Nanobody replacements against a bacterial DUF1036 domain-containing protein

The binder covers a stretch of strands and adjoining loops on a bacterial DUF1036 domain-containing protein, a surface rich in aromatic side chains with acidic residues to one side. The binder is a nanobody of 117 residues. None of these designs has been made or assayed, and all structures and binding effects are predictions.

Target sequence: MSLRFKNGYPSTIWTMIEWYHPGCPDGGDWEKAGWWKIDPGGSAIVYGDDLEDVNRYWYFYAQAADGAYWAGPYDEIVPYIAFDWCSNTANSNSFEIGMRELDINDNDDYTLTFVP

Starting nanobody: DVQLVESGGGVVQPGGSLRLSCVASGYTFGIADMGWYRQAPGKEREKVAHIYSGGRTNYADSAKGRFTISRDESKNTVYLQMNSLRPEDTAAYYCRARILLSDDDYWGQGTLVTVSS

A model of the two together, with the target as the first chain:
């Protein structure tokens, strides 16, 4: 069971996700991870366990090499480097993004495809 | 590596306007943000404005209300519209880019802005 991000966009994308992790050890109730670099037509498993056991709602952000982006109103702070952090974690070299909500409904396995 | 080329600098009178451009080229990769810095003679380089890939912006206090940063997402070009220019805005203006999965900064060569009567 997994959450898969698939790149259906004609440029390389960089993606991140955030999911519910109550009592995350380093602070906050959410965990955030990135960056997956996904070439056109490629995919990555961004979460490798049953999705419904975690939460119905997941959060993501992506940006493409040609300047396109998939963003929304859910604020988060992320680093430029690869990361897997509790939500209250940041370093001195971080920046603010807006995430989108992903509703997986009752699915334990889900694929999100990034399209134009 | 990203290569950054600035243009649009020049000499203007106080109260005038200029638009700076920065074109990122050389190859395609995950630019997280681009921005403008400036350095006046005898001063340290200071932030003016940043724009992030997702469209969010950040301005230094000295730039708020007078300068606007914008981005042409299709062309990897960033603009700084500078209005109501003052003599203290006189500086070399540098474009900066930061990329995902890297600690490296990329800088342009700079473009001169002179505000004098």
């Amino acid at each position: 069971m997994s959450l898969r991000f698939k790149n259906g966009y004609p440029s390389t994308i960089w993606t991140m996700i955030e999911w519910y992790h109550p009592g995350c050890p380093d602070g906050g109730d959410w965990e955030k991870a990135g960056w997956w670099k996904i070439d056109p037509g490629g995919s990555a498993i961004v979460y490798g366990d049953d999705l419904e056991d975690v939460n119905r709602y997941w959060y993501f952000y992506a940006q493409a090499a040609d300047g396109a982006y998939w963003a929304g109103p859910y604020d988060e702070i992320v680093p430029y480097i690869a990361f897997d952090w509790c939500s209250n974690t940041a370093n001195s070299n971080s920046f603010e993004i807006g995430m989108r909500e992903l509703d997986i409904n009752d699915n334990d396995d889900y694929t999100l495809t990034f399209v134009p | 590596d990203v290569q950054l080329v600035e243009s649009g600098g020049g000499v203007v009178q106080p109260g005038g306007s200029l638009r700076l451009s920065c074109v990122a080229s050389g190859y395609t990769f995950g630019i997280a943000d681009m921005g403008w810095y400036r350095q006046a003679p005898g001063k340290e380089r200071e932030k003016v404005a940043h724009i992030y890939s997702g469209g969010r912006t950040n301005y230094a206090d000295s730039a708020k209300g007078r300068f606007t940063i914008s981005r042409d997402e299709s062309k990897n070009t960033v603009y700084l519209q500078m209005n109501s220019l003052r003599p203290e805005d006189t500086a070399a203006y540098y474009c900066r880019a930061r990329i995902l999965l890297s600690d490296d900064d990329y800088w342009g060569q700079g473009t001169l802005v002179t505000v004098s009567s």

Numbering is sequential along each chain and follows no antibody scheme. At the start, the binder's CDR1 and CDR3 meet target W14, W35, Y80 and F95, while CDR2 lies across target Y61, Q63 and F95 and reaches D75 and E96. Each step makes one or two replacements in the running best and is compared with it.

Step 1. Binding with F29G is predicted to improve. In CDR1, the phenylalanine only grazes target W14 and A65, and the glycine stays similarly loose against these and A64. Little contact is given up, and glycine may let the loop settle more comfortably, though the contacts do not establish a cause. This becomes the running best.

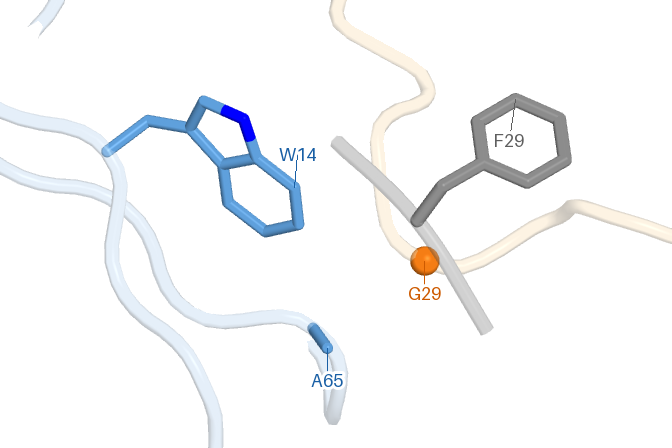
F29G beside target W14 and A65, with the old side chain in gray, the new in orange and the target's residues in blue. Only one of the repeated predictions is pictured each time, with dashes for its possible hydrogen bonds; the text follows the consensus of the predictions, so the two can differ.

Step 2. The outcome of S53G/G54V for engagement of the target is a large predicted loss. In CDR2, S53 rests against target Q63 and the G54 backbone hydrogen-bonds to target Y61. The variant cannot be placed reliably on the target. Moving the glycine and putting a branched side chain in its place may distort the turn, but the two effects cannot be separated.

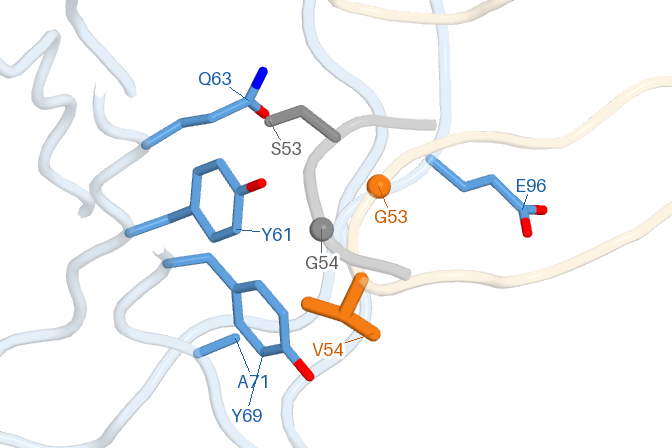
S53G/G54V with target Y61, Q63, Y69, A71 and E96.

Step 3. Predicted consequence of I99W/D103I: weakened binding. Both CDR3 positions are peripheral. Tryptophan brushes target Y80 just as I99 does, while isoleucine loses the faint contact of D103 with target I81 and N93. The added hydrophobic surface finds no partner, which may account for the loss.

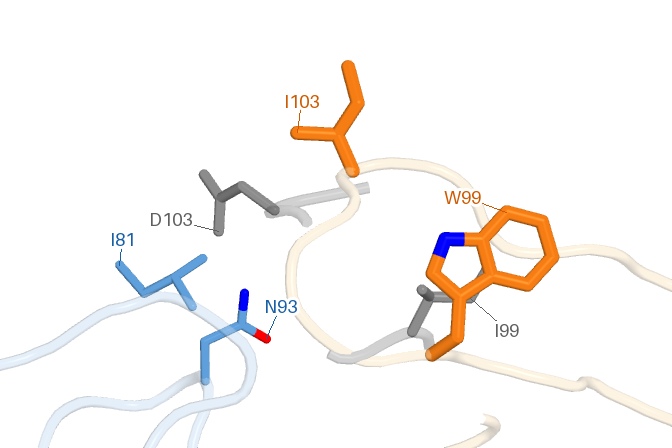
I99W/D103I near target I81 and N93.

Step 4. Binding with Y52V/S53I is expected to strengthen. In CDR2, valine keeps the tyrosine's contact with target F95, and isoleucine extends the serine's reach from target Q63 to G67. Binder R56 gains a hydrogen bond to the target G72 backbone, while binder L100 leaves target Y80. Compact, branched side chains plausibly fit these strands more closely. Both replacements are carried forward.

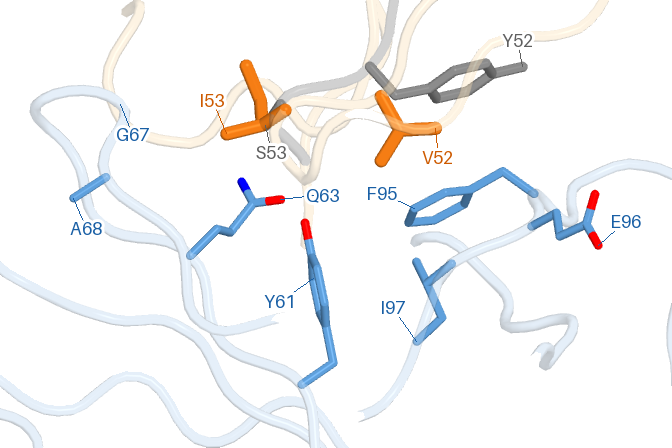
Y52V/S53I among target Y61, Q63, G67 and F95.

Step 5. The modelled outcome of A32V/L100V is a large loss of engagement. In CDR1, V32 keeps target F95 but loses Y80, as does its binder neighbor D33. In CDR3, the shorter V100 retains target W14 and W35 but no longer reaches Q63 or F95. Binder R96 and R98 make new hydrogen bonds to target N93, which apparently cannot make up for thinner packing in the aromatic center.

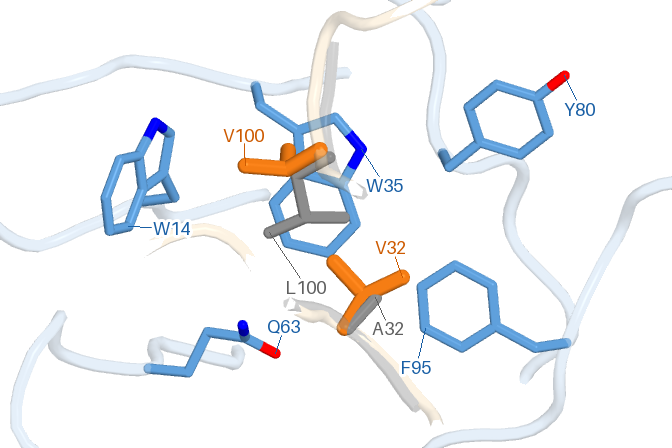
A32V/L100V with target W14, W35, Q63, Y80 and F95.

Step 6. Computed consequence of R56T/L101I: much weaker binding. In CDR2, R56 forms a salt bridge with target D75, hydrogen-bonds to the G72 backbone and lies against I97, whereas the short, neutral threonine only meets E96. In CDR3, I101 preserves the backbone hydrogen bond with target Y80 and the W35 contact, but trades A82 for W14. The lost charge pair is a plausible cause, though the altered packing may contribute.

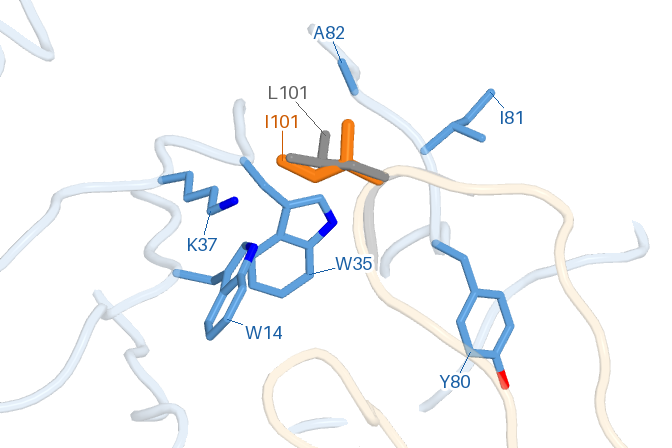
L101I with target W14, W35, Y80 and A82.

Step 7. Binding with G29F/I31T is predicted to worsen sharply. The pair restores phenylalanine in CDR1 and puts a smaller, polar residue at position 31, whose backbone hydrogen-bonds to target Q63. No dependable bound arrangement emerges. Threonine could in principle make the same backbone bond, so a change in loop shape is one possible explanation.

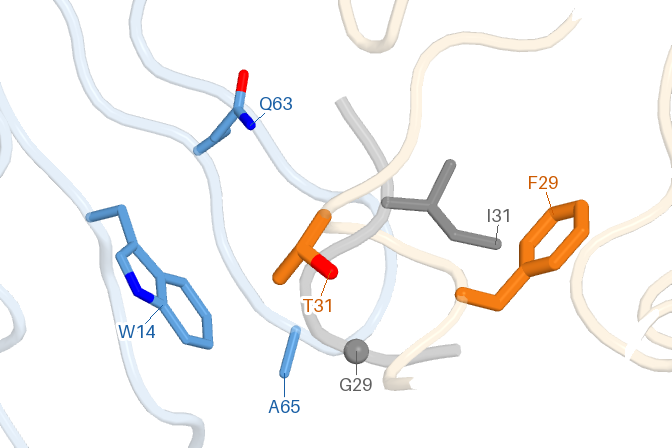
G29F/I31T near target W14, Q63 and A65.

Step 8. The outcome of R56Y/R98W for engagement is a heavy predicted loss. R56 pairs with target D75, and R98 in CDR3 lies along target Y80 while hydrogen-bonding to N93. With both replaced, the complex is too uncertain to read. Aromatic rings offer neither arginine's charge nor its flexibility, which may matter at either site.

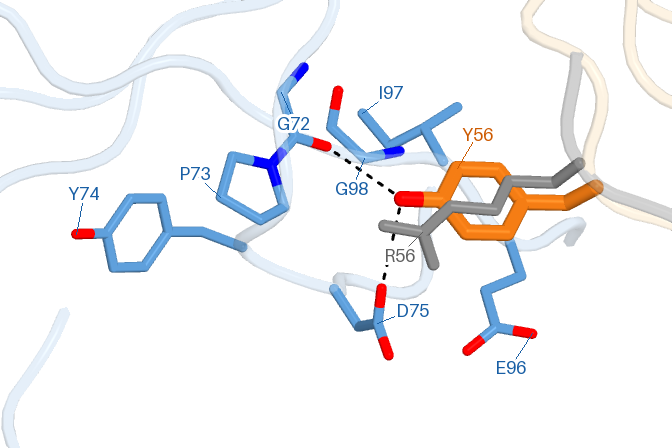
R56Y with target G72, D75, E96 and I97.

Step 9. Expected consequence of A32W/D103L: greatly weakened binding. Tryptophan adds target W35, V78 and I97 to the alanine's Y80 and F95, while L103 stays marginal. Binder H50 and R98 gain target F95 and L100 regains Y80, but D33 loses Y80 and R56 loses its G72 hydrogen bond. The large ring may be forcing the interface to rearrange, so broader contact need not mean a better fit.

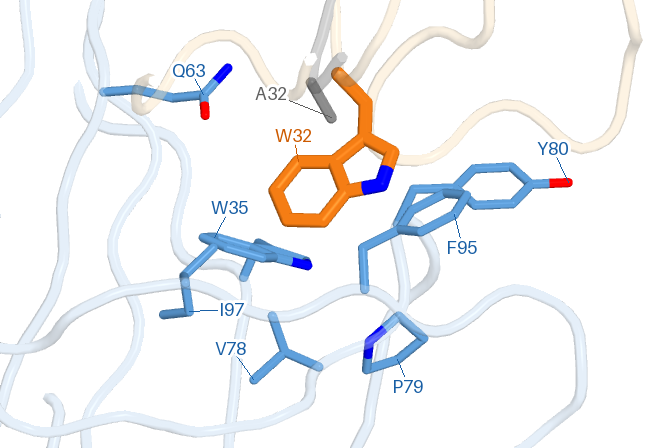
A32W among target W35, V78, Y80, F95 and I97.

Step 10. Binding with A32M is modelled to worsen. Methionine keeps target Y80 and F95 and reaches W35 and Y61, but binder L100 loses F95. This single replacement isolates position 32. Together with the valine and tryptophan variants, it suggests that a larger side chain here displaces neighboring binder residues from the aromatic patch.

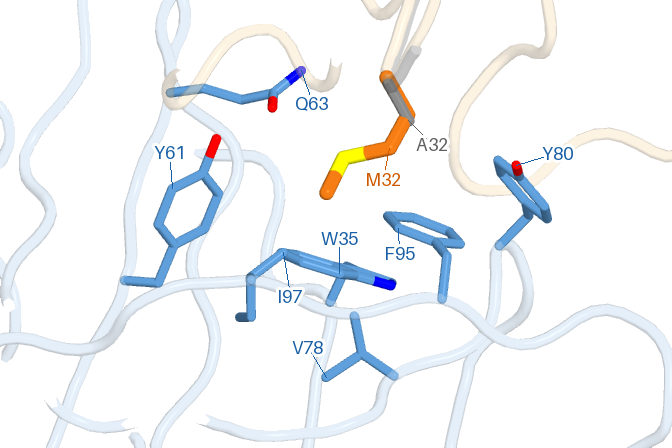
A32M among target W35, Y61, Y80 and F95.

Step 11. The predicted outcome of Y27S/G54I for engagement is a loss. In CDR1, serine gives up the tyrosine's glancing contact with target W14 and K37. I54 settles against target Y61, Y69 and I97, but the glycine's backbone hydrogen bond to Y61 disappears. Binder R56 shifts its hydrogen bond from the target G72 backbone to that of I97, losing its packing there, and R98 gains one to Y80. As in step 2, the turn may need glycine, although neither step isolates it.

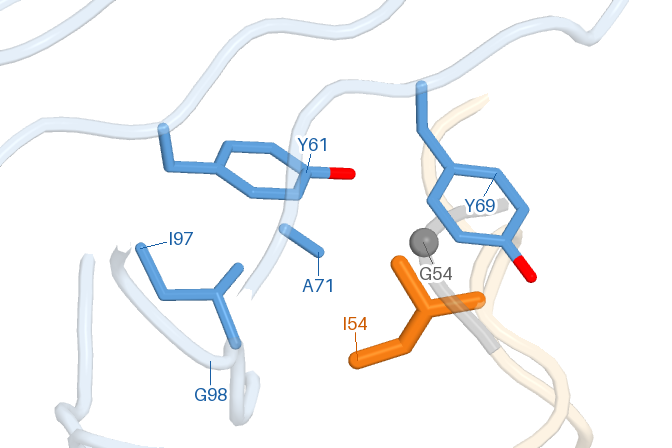
G54I with target Y61, Y69 and I97.

Step 12. Modelled consequence of V52Y/I53L: far weaker binding. Tyrosine still meets target F95, and leucine still meets Q63 and G67. Binder R56 loses its G72 hydrogen bond and gains contact with target E96, and L100 returns to Y80. These modest shifts do not explain so large a drop, but the result agrees with step 4 in favoring valine and isoleucine as a pair.

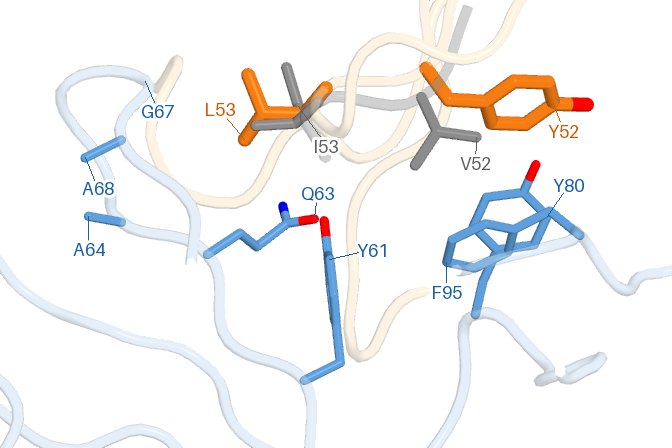
V52Y/I53L with target Q63, G67 and F95.

Step 13. Binding with G29F is predicted to fall steeply. Glycine lies lightly against target W14, A64 and A65, and with phenylalanine the binder has no trustworthy placement. This replacement alone could therefore account for step 7, leaving the effect of I31T unknown. Since the starting design does dock with F29, the cost seems to depend on the CDR2 changes adopted since.

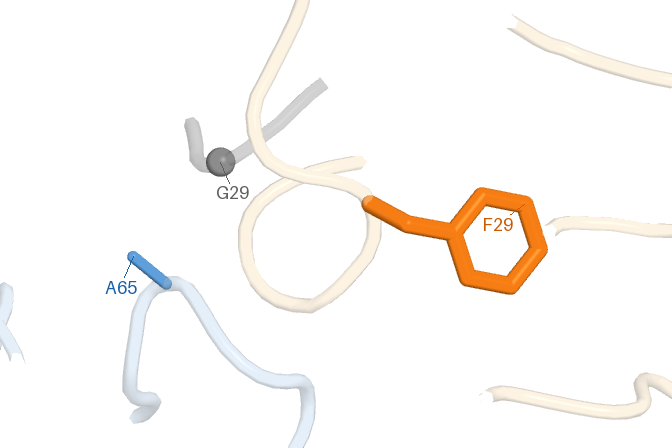
G29F near target A65, with the variant laid onto the earlier design's pose.

Step 14. The outcome of D33Y/R56L for engagement is an expected loss. Y33 meets target F95 but gives up the aspartate's hydrogen bond and packing with Y80. L56 lies against target E96 and I97 but cannot pair with D75. Around them, binder A32 loses Y80, L100 trades F95 for Y80, and R98 moves its hydrogen bond from N93 to Y80. Either the missing charge or crowding by the new ring could be responsible.

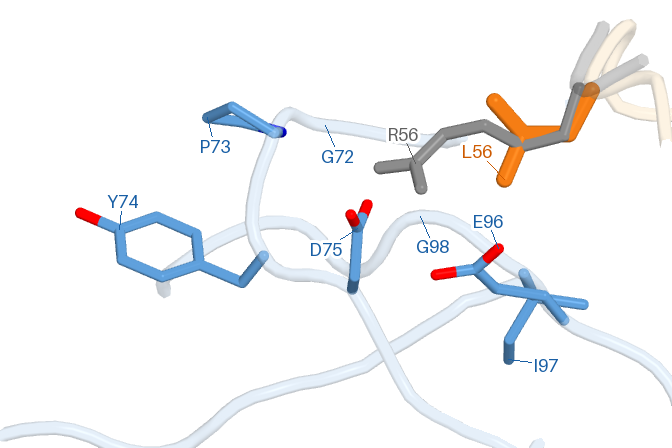
R56L with target G72, D75, E96 and I97.

Step 15. Predicted consequence of Y27D/D33V: strengthened binding. D27 makes no lasting contact, whereas the tyrosine skims target W14 and K37. V33 gives up the hydrogen bond to target Y80 but nestles against both Y80 and F95. A small nonpolar group plausibly suits these rings better than a carboxylate, which is costly to bury, although D27 may share the credit. The pair enters the running best.

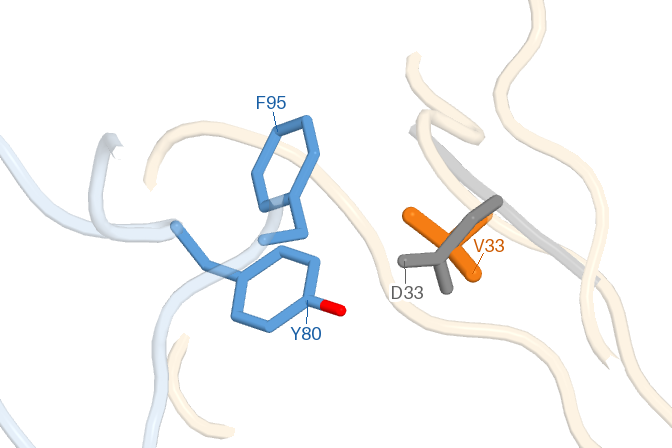
D33V beside target Y80 and F95.

Step 16. Binding with G29W/R98G is computed to worsen. Tryptophan makes real contact with target T12, W14, K37 and A65, so a large ring at position 29 can be accommodated. G98 loses the arginine's hydrogen bond to target N93 and most of its contact with Y80, while binder R96 steps in to hydrogen-bond with both. The loss could come from stripping R98, from giving up glycine at 29, or from both.

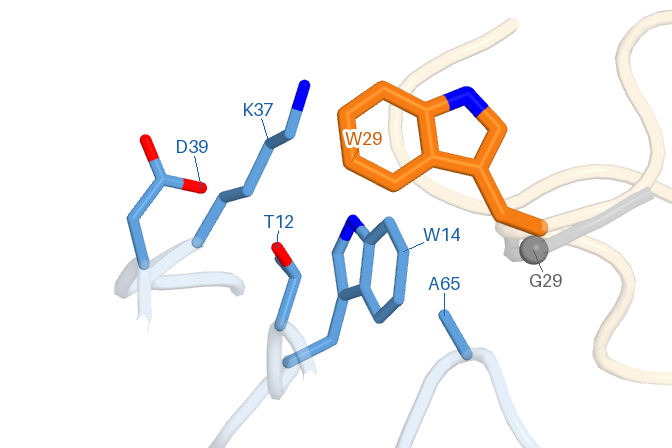
G29W with target T12, W14, K37 and A65.

Step 17. The predicted outcome of R56K for engagement is essentially no change. In the running best, arginine now forms salt bridges with target D75 and E96. Lysine keeps the D75 bridge and lies against E96 and I97, suggesting that a long, positive side chain is enough here. Arginine is retained.

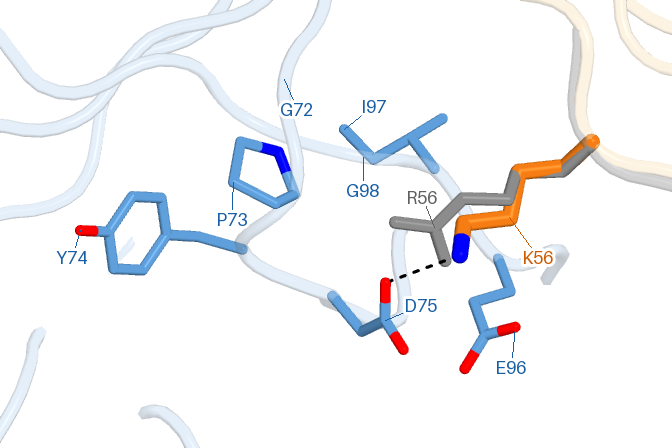
R56K with target D75, E96 and I97.

Step 18. Expected consequence of I31N/R56S: severely weakened binding. No credible complex remains to inspect. Serine is too short and lacks the charge to pair with target D75 and E96, and asparagine may disturb the CDR1 backbone that bonds to target Q63. Neither effect is isolated.

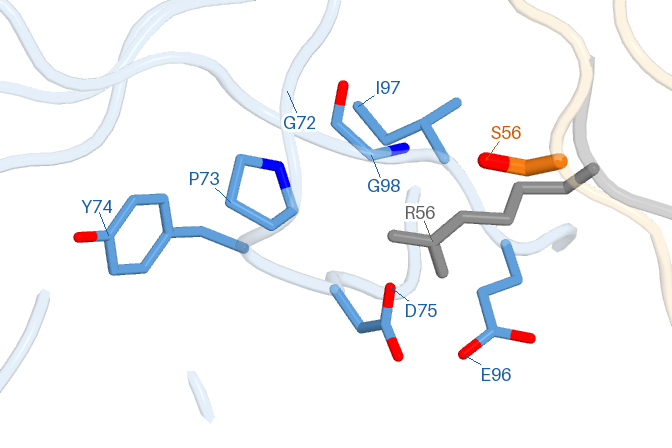
R56S with target D75, E96 and I97.

The best design overall comes from step 15 and carries Y27D/F29G/D33V/Y52V/S53I. It is predicted to bind far better than the start, with a confidently modelled interface that also includes a hydrogen bond from framework R71 to the target G67 backbone.

Final nanobody: DVQLVESGGGVVQPGGSLRLSCVASGDTGGIAVMGWYRQAPGKEREKVAHIVIGGRTNYADSAKGRFTISRDESKNTVYLQMNSLRPEDTAAYYCRARILLSDDDYWGQGTLVTVSS

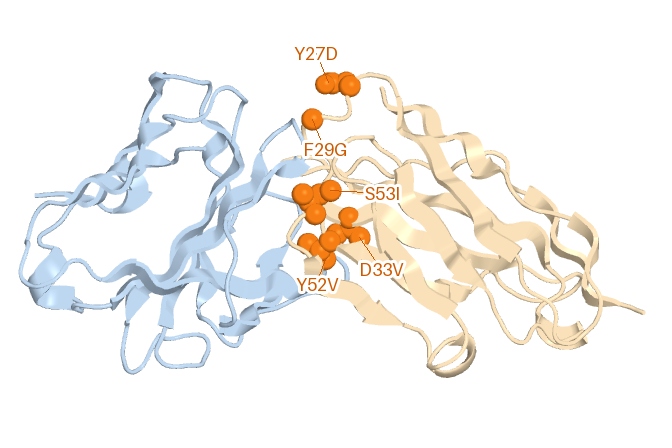
The whole final complex, with the target in pale blue, the binder in pale orange and the side chains that differ from the start as orange spheres.

Against this target, the predictions favor compact nonpolar side chains around its aromatic center. Binder A32, V33 and V52 meet target F95, the first two also meeting Y80, and I53 covers Q63 and G67. Leucines at binder 100 and 101 span target W14, W35, F95 and A82. Backbone hydrogen bonds from binder I31, G54 and L101 to target Q63, Y61 and Y80 frame this packing.

At the edges, the predictions favor arginine or lysine at binder 56, facing target D75 and E96, and arginine at 98, beside Y80 and N93. They disfavor enlarging A32 and restoring F29 in place of glycine. On the weaker evidence of paired replacements, they also disfavor neutral residues at 56, branched residues at 54, a shorter side chain at 100 and added hydrophobic bulk at 99 and 103.